User: A loop phenylalanine sits beside a strand in the site on this Flavobacteriaceae N-acetyltransferase. What are the sequences?

Target: MGVSETTYLSFLTKKDARSLSSLMVSNKERFQRYFPKTLAQNLSVLDSETYIKNKAKERTDKTEFTFAIKETTSQLVAGLVILKDIDWNNKEGELAYCIGSNFEGKGLMKKAISEVSKIAFSKLQFSTLKIIVHKTNTASIRVAEKTGFIWKKTLLQEYTPPGESPMDMELYELERNN

Starting minibinder: MEEDEIDELQDRIPRLAIELAPRLRPGDTFEFDFGPLATVRVSADNDGFAITILPNSDDPAELREMIEALEEAIEERQ

This is the structural model for those sequences.
């Protein structure tokens, strides 16, 4: 059992505000391109307190679900998995995810995406999950592939990072089996 | 004061799930839930374990049932 490297999936709570803001500030450059809104909402402890309250309301309203990846030993936030852009009529949603640099390369996001996918299918009755990533984001592509997502198509000019031109994104999908 | 009790009960759940995880054999799964997002799940494979702690409840009775289920699972795996 790799207890020292083990993480758990949970919701953000008010006790996480300092850990979350520290994660975001220390990974600012890595998160700016694909998570600019999440980053901007977590640049201080007070920002993160507000963010956590907002995410709890979104969960209650079923408009978006934000999960935290936390270390078992410290209970510090290592990363986020966000189920967003939900279409309840078609039971579809997009997974976006980020992890701190200190937690990369350990299979932690693969495990988290697998668990969130199970929750979405079995507990929230989703039919389809989507991952939308740039072709050069090979780490995120590997996570999608290792969790069973299948490439579907290129979405032309899907995303415009802050201060950049629109870029094409790759659509990966996972369908509920049953 | 009920909020302090709920916070205390919710704090116990992660500690118990973390204690249970190393007692599972590869292929074992523990799960206890009341419904969507009111669940605790611990599973193990050959590479380690996965823990999900979503005690999305403000009901002390539901939280106590989760705690009791976790305590029983720990005891069964002494």
């Amino acid at each position: 059992m790799g207890v020292s490297e083990t993480t758990y999936l949970s919701f953000l709570t008010k006790k996480d505000a300092r850990s979350l803001s520290s994660l975001m500030v220390s990974n600012k450059e890595r998160f700016q391109r694909y998570f600019p809104k999440t980053l901007a909402q977590n640049l201080s402890v007070l920002d993160s307190e507000t963010y956590i309250k907002n995410k709890a309301k979104e969960r209650t309203d079923k408009t978006e679900f934000t999960f935290a990846i936390k270390e078992t030993t410290s209970q510090l936030v290592a990363g986020l998995v966000i189920l967003k852009d939900i279409d309840w009529n078609n039971k579809e949603g997009e997974l976006a995810y980020c992890i701190g640099s200190n937690f990369e390369g350990k299979g932690l996001m693969k495990k988290a995406i697998s668990e969130v996918s199970k929750i979405a299918f079995s507990k929230l009755q989703f039919s389809t999950l989507k991952i939308i990533v740039h072709k050069t984001n090979t780490a995120s592509i590997r996570v999608a592939e290792k969790t069973g997502f299948i490439w579907k198509k290129t979405l032309l000019q899907e995303y415009t990072p802050p201060g950049e031109s629109p870029m094409d994104m790759e659509l990966y999908e996972l369908e509920r089996n049953n | 004061m009920e909020e302090d009790e709920i916070d205390e009960l919710q704090d116990r759940i992660p500690r118990l799930a973390i204690e249970l995880a190393p007692r599972l054999r590869p292929g074992d799964t523990f799960e206890f839930d009341f419904g969507p997002l009111a669940t605790v799940r611990v599973s193990a494979d050959n590479d380690g374990f996965a823990i999900t702690i979503l005690p999305n409840s403000d009901d002390p009775a539901e939280l106590r049932e989760m705690i009791e289920a976790l305590e029983e699972a720990i005891e069964e795996r002494q």

Expert: That is target F11, touched by binder L37, L54 and N56. Binder strand 3 pairs with the target's backbone at L9. All structures and outcomes here come from computational prediction, not measurement.

User: Binder E31 and D33 form salt bridges with target K123, and L54 rests against target S10, F11, F67 and I119. Does E31S+D33S+L54F+N56M make a better binder?

Expert: No, a worse one is predicted. The pose shifts, S33 offers only a hydrogen bond to K123, and binder L37 leaves target F11, R59 and F65. M56 reaches R59, but lost charge pairing and a bulkier F54 may outweigh that.

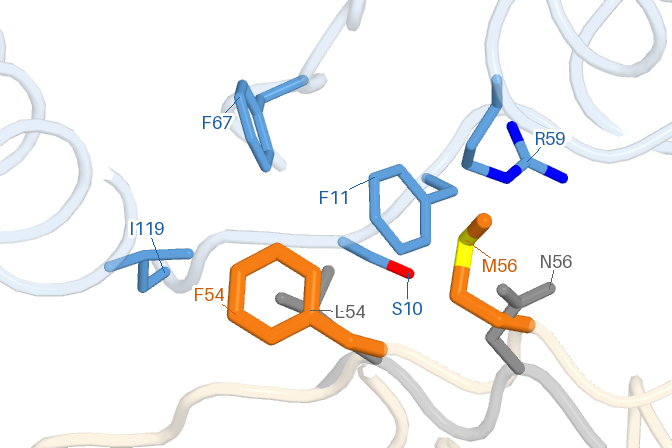
L54F+N56M near target F11, R59 and F67, with old side chains gray, new ones orange and target residues blue. These views use one predicted model apiece and draw its polar contacts as dashes; the description keeps to bonds found in a majority of the models.

User: Binder I18 touches target Y8 and T72, while F49 grazes V3 and K111. Characterise the effect of I18M+F49L+L54Q+N56G.

Expert: Very unfavourable: predicted binding suffers, and no reliable pose emerges. Polar glutamine may suit the greasy surroundings of position 54 poorly.

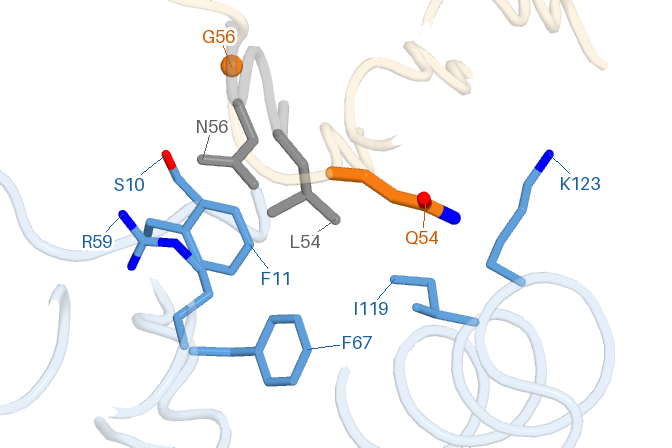
L54Q+N56G overlaid on the earlier pose, near target F11, F67 and I119.

User: Binder L24 has no lasting contact, and I51 lies against target Y8, pairing with L9. True or false: L24Q+E31D+I51F+L54M strengthens binding.

Expert: False; predicted binding gets weaker. The shorter D31 misses target K123, F51 loses the backbone pairing, and M54 loses S10. Any of these could contribute.

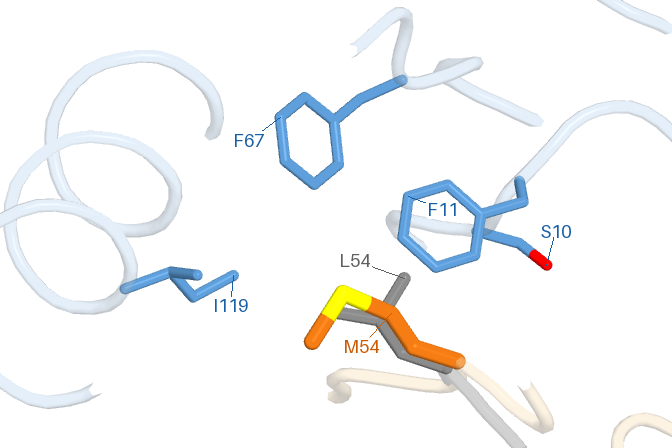
L54M beside target S10, F11, F67 and I119.

User: Binder R41 sits near the like charge of target K118. Does R41A+L54T, which also replaces the leucine against F11, retain less affinity than the running best?

Expert: Yes, it is predicted to retain less. The repulsion goes, but T54 loses target S10 and I119, suggesting threonine is too small.

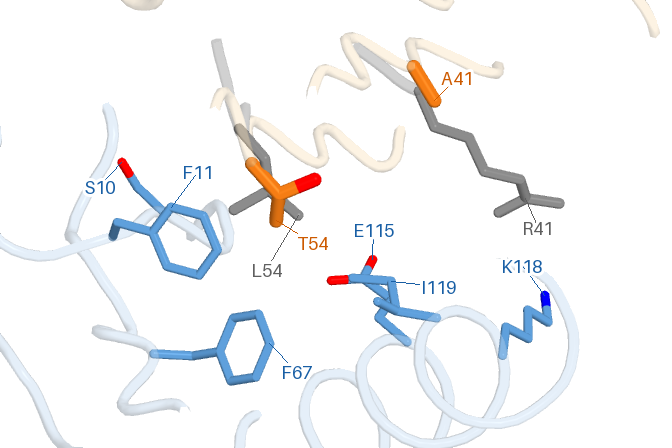
L54T+R41A with target F11, F67, K118 and I119.

User: Binder P36 touches target K123, T39 grazes it, and D47 makes no steady contact. L37 nestles among target F11, R59, F65, F67 and L124. Does P36Y+L37D+T39N+D47L make a better binder?

Expert: No, the prediction is worse. Y36 adds contacts with target R59, K62, F65 and L124, but D37 keeps only F11. A carboxylate probably fits this largely hydrophobic patch badly.

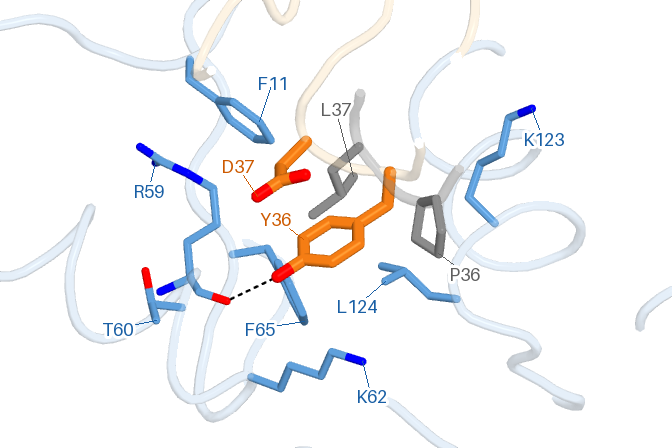
P36Y+L37D with target F11, R59, K62, F65 and L124.

User: Binder T52 hydrogen-bonds to target E115. Characterise L24V+P36E+F49A+T52L, whose other positions we have met.

Expert: Neutral: predicted binding is about the same, so the running best stays. L52 trades the hydrogen bond for packing against target L9 and I119, and E36 forms a salt bridge with K62. Gains and losses may cancel.

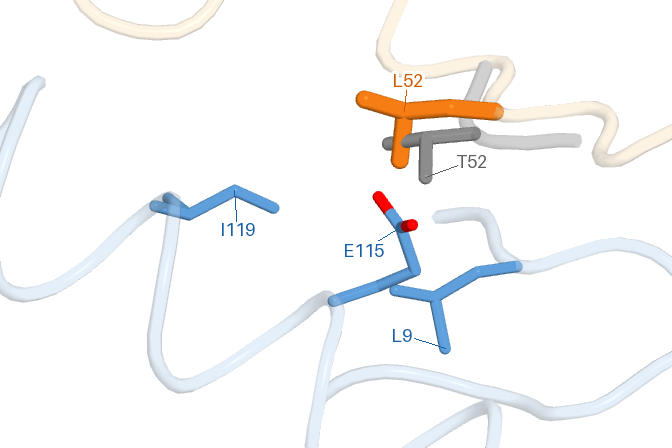
T52L beside target L9, E115 and I119.

User: True or false: L24S+L54Q, replacing one leucine without contacts and another against target F11 and F67, strengthens binding.

Expert: False; predicted binding gets far weaker, with no trustworthy pose. L54Q is the likelier cause, although L24 could matter to the binder's fold.

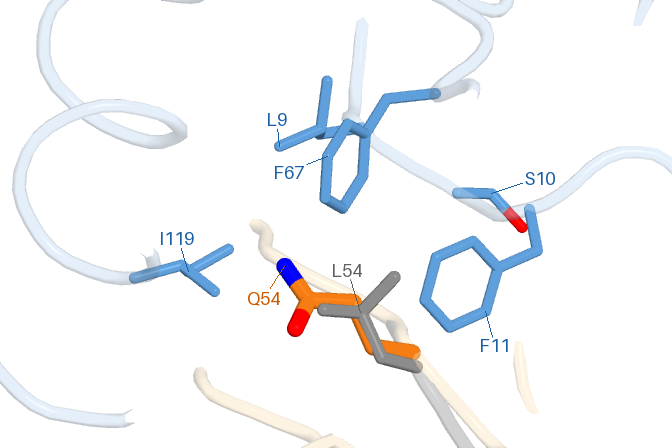
L54Q with target F11, F67 and I119.

User: Binder D33 pairs with target K123, and A50 brushes E115. Does D33E+A50K retain less affinity?

Expert: Yes, less is predicted. E33 keeps the salt bridge and K50 grazes target E5, while binder I18 loses target Y8 and L37 loses R59. The longer side chains may disturb the fit.

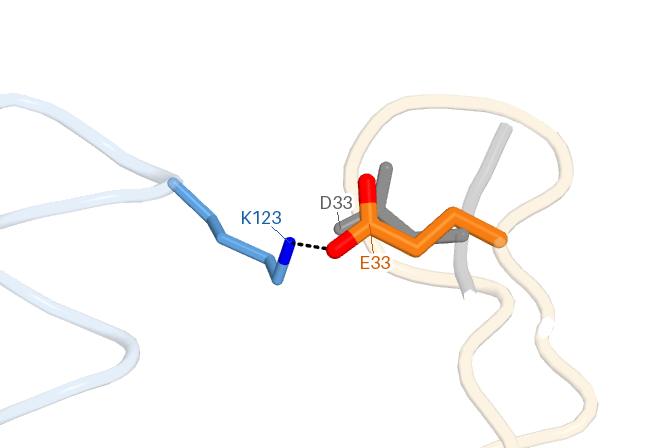
D33E beside target K123.

User: Binder I53 lies against target Y8, with backbone bonds to L9 and S10. Does E31Q+F49Y+I53M+L54R, also changing the K123 and F11 partners, make a better binder?

Expert: No, a far worse one is predicted, without a dependable pose. Putting arginine's charge among phenylalanines is plausibly costly, as is neutralising E31.

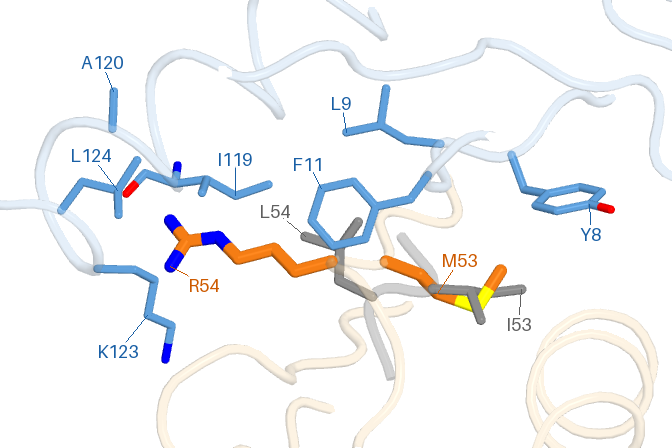
L54R+I53M overlaid on the earlier pose, near target Y8, F11 and I119.

User: Neither binder P55, in a loop, nor P60, in helix 2, steadily touches the target. Characterise P55D+P60I.

Expert: Favourable: predicted binding improves, and this becomes the running best. D55 only skims target F11, binder N56 leaves it, and I60 makes no lasting contact. The contacts do not explain the gain; removing prolines may let the backbone settle differently.

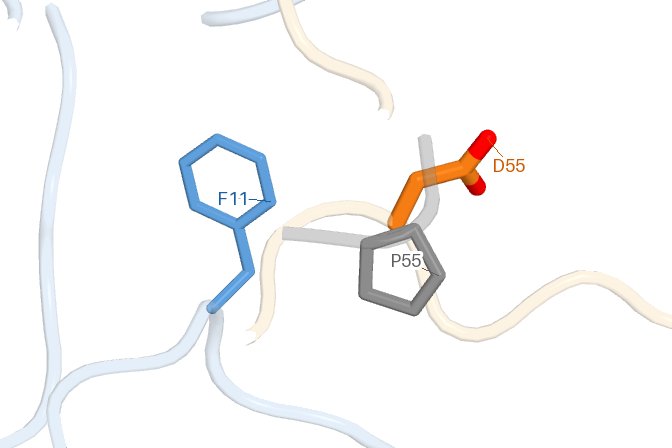
P55D near target F11.

User: Binder L37 now touches target F11, R59, F65 and L124, and R41 forms a salt bridge with E115. True or false: L37F+R41Q strengthens binding.

Expert: False; predicted binding gets weaker. F37 keeps the same neighbours, while Q41 loses the bridge. Either that loss or crowding by the ring could be responsible.

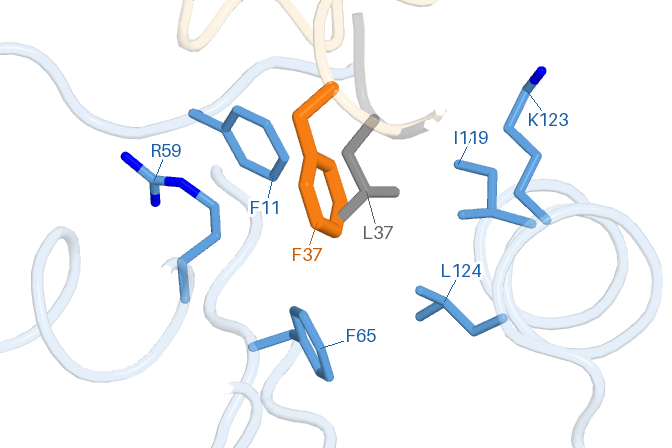
L37F among target F11, R59, F65 and L124.

User: Does D33Y+L37Y+I53S+L54V, replacing partners of target K123, F65, Y8 and F67 respectively, retain less affinity?

Expert: Yes, far less is predicted, and the pose is unresolved. A charge pair and several aliphatic side chains change together, so no single cause stands out.

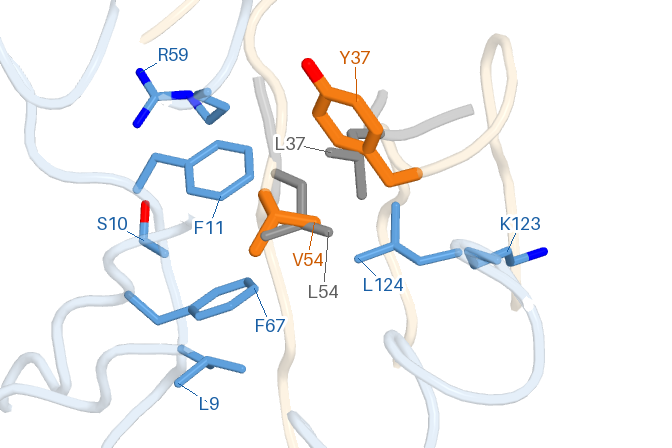
L37Y+L54V with target F11, R59, F67 and L124.

User: Binder P14 touches target Y8, F49 grazes K111, and F32 and A44 lack steady contacts. Does P14I+F32Y+A44R+F49A make a better binder?

Expert: Yes, it is predicted to, and becomes the running best. I14 keeps Y8 and R44 brushes target V3. A49 meets target E5, and its backbone hydrogen-bonds to K111. Binder A50 and I51 gain K111 and E5 respectively. A small residue may let strand 3 approach, though F49A was also in the neutral variant and cannot take sole credit.

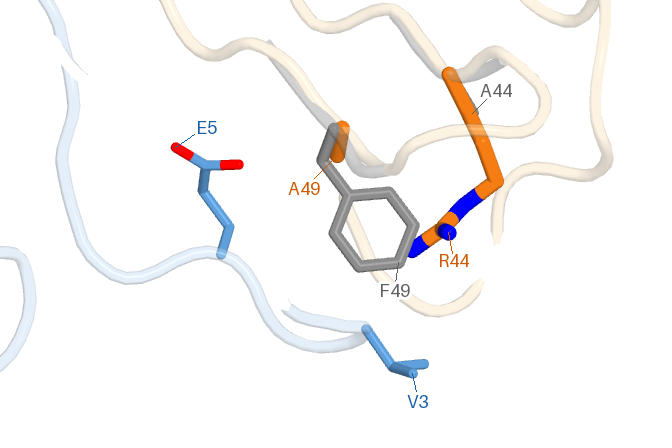
F49A+A44R near target V3 and E5.

User: Binder E31 still pairs with target K123, and L54 still lies against F11, F67 and I119. Characterise E31Q+L54F.

Expert: Very unfavourable: predicted binding suffers greatly. Q31 hardly reaches K123, while F54 keeps leucine's neighbours and adds target L9. The lost salt bridge, an oversized ring or both may outweigh the extra contact.

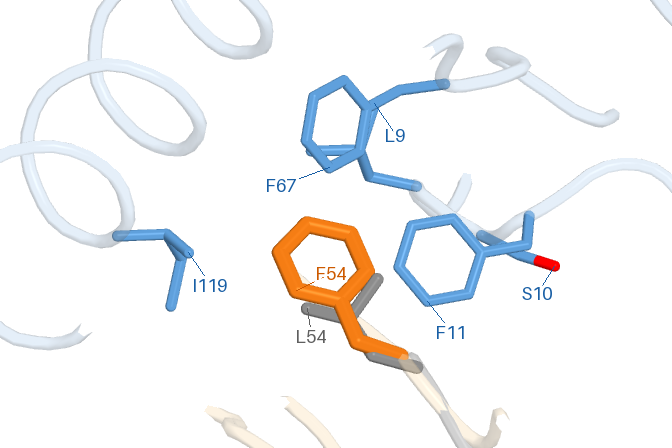
L54F with target L9, F11, F67 and I119.

User: Binder A50 touches target K111 and E115, T52 hydrogen-bonds to E115, T39 grazes K123, and N46 has no steady partner. True or false: T39G+N46D+A50S+T52I strengthens binding.

Expert: True, predicted binding improves, giving a new running best. S50 takes over hydrogen bonding to E115, while I52 presses against target L9, E115 and I119. This may serve polar and hydrophobic needs together, even though binder R41 loses its salt bridge and L54 leaves I119.

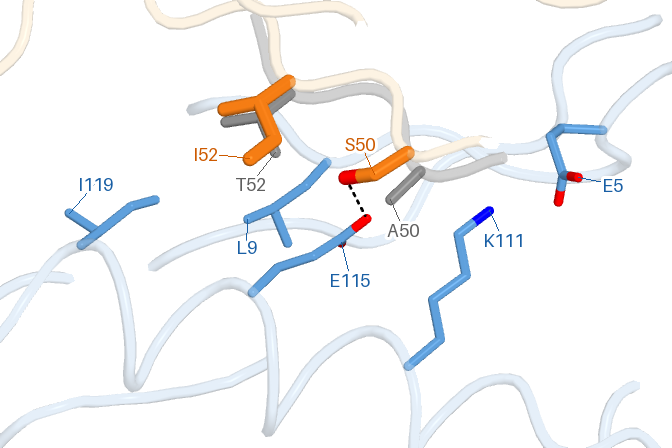
T52I+A50S with target L9, E115 and I119.

User: Binder R44 brushes target G2 and V3, A49 bonds through its backbone to E5 and K111, I53 touches Y8, and E31 pairs with K123. Does E31K+R44K+A49S+I53M retain less affinity?

Expert: Yes, less is predicted. S49 preserves alanine's contacts, but K31 loses the salt bridge, and M53 and binder I18 both leave target Y8. Those losses probably contribute.

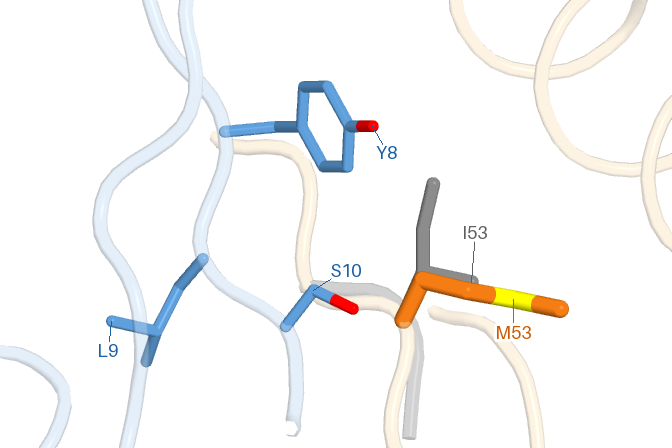
I53M beside target Y8, L9 and S10.

User: Which design is best overall, and what does this target want?

Expert: The best carries P55D+P60I, P14I+F32Y+A44R+F49A and T39G+N46D+A50S+T52I. It is predicted to bind far better than the start, with a confidently modelled interface.

Final design: MEEDEIDELQDRIIRLAIELAPRLRPGDTFEYDFGPLAGVRVSRDDDGASIIILDNSDDIAELREMIEALEEAIEERQ

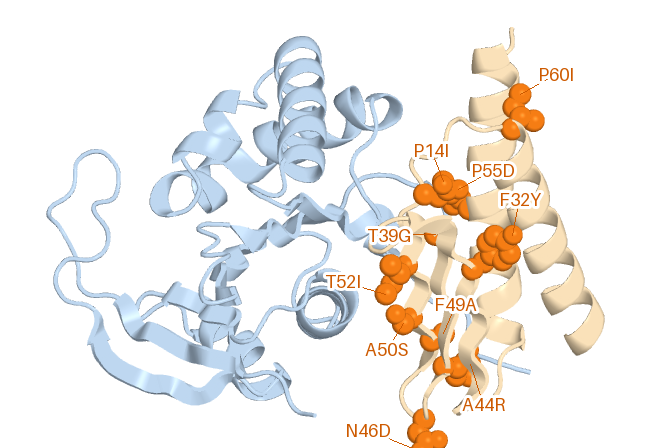
The final complex, target pale blue and binder pale orange, with changed side chains as orange spheres.

The predictions favour a binder strand paired with target L9, and isoleucines at binder 14, 18, 51 and 53 around target Y8. Along that strand they favour small A49 near target E5 and K111, S50 bonding to E115, and hydrophobic I52 against L9 and I119.

They favour leucines at binder 37 and 54, flanking target F11 and reaching F65 and F67 respectively. Acidic E31 and D33 suit target K123, and binder D11, never varied, pairs with K15.

They disfavour polar, charged or aromatic replacements for those leucines, resizing position 54, and losing the salt bridge from 31. Because substitutions always come in groups, each of these preferences remains an inference.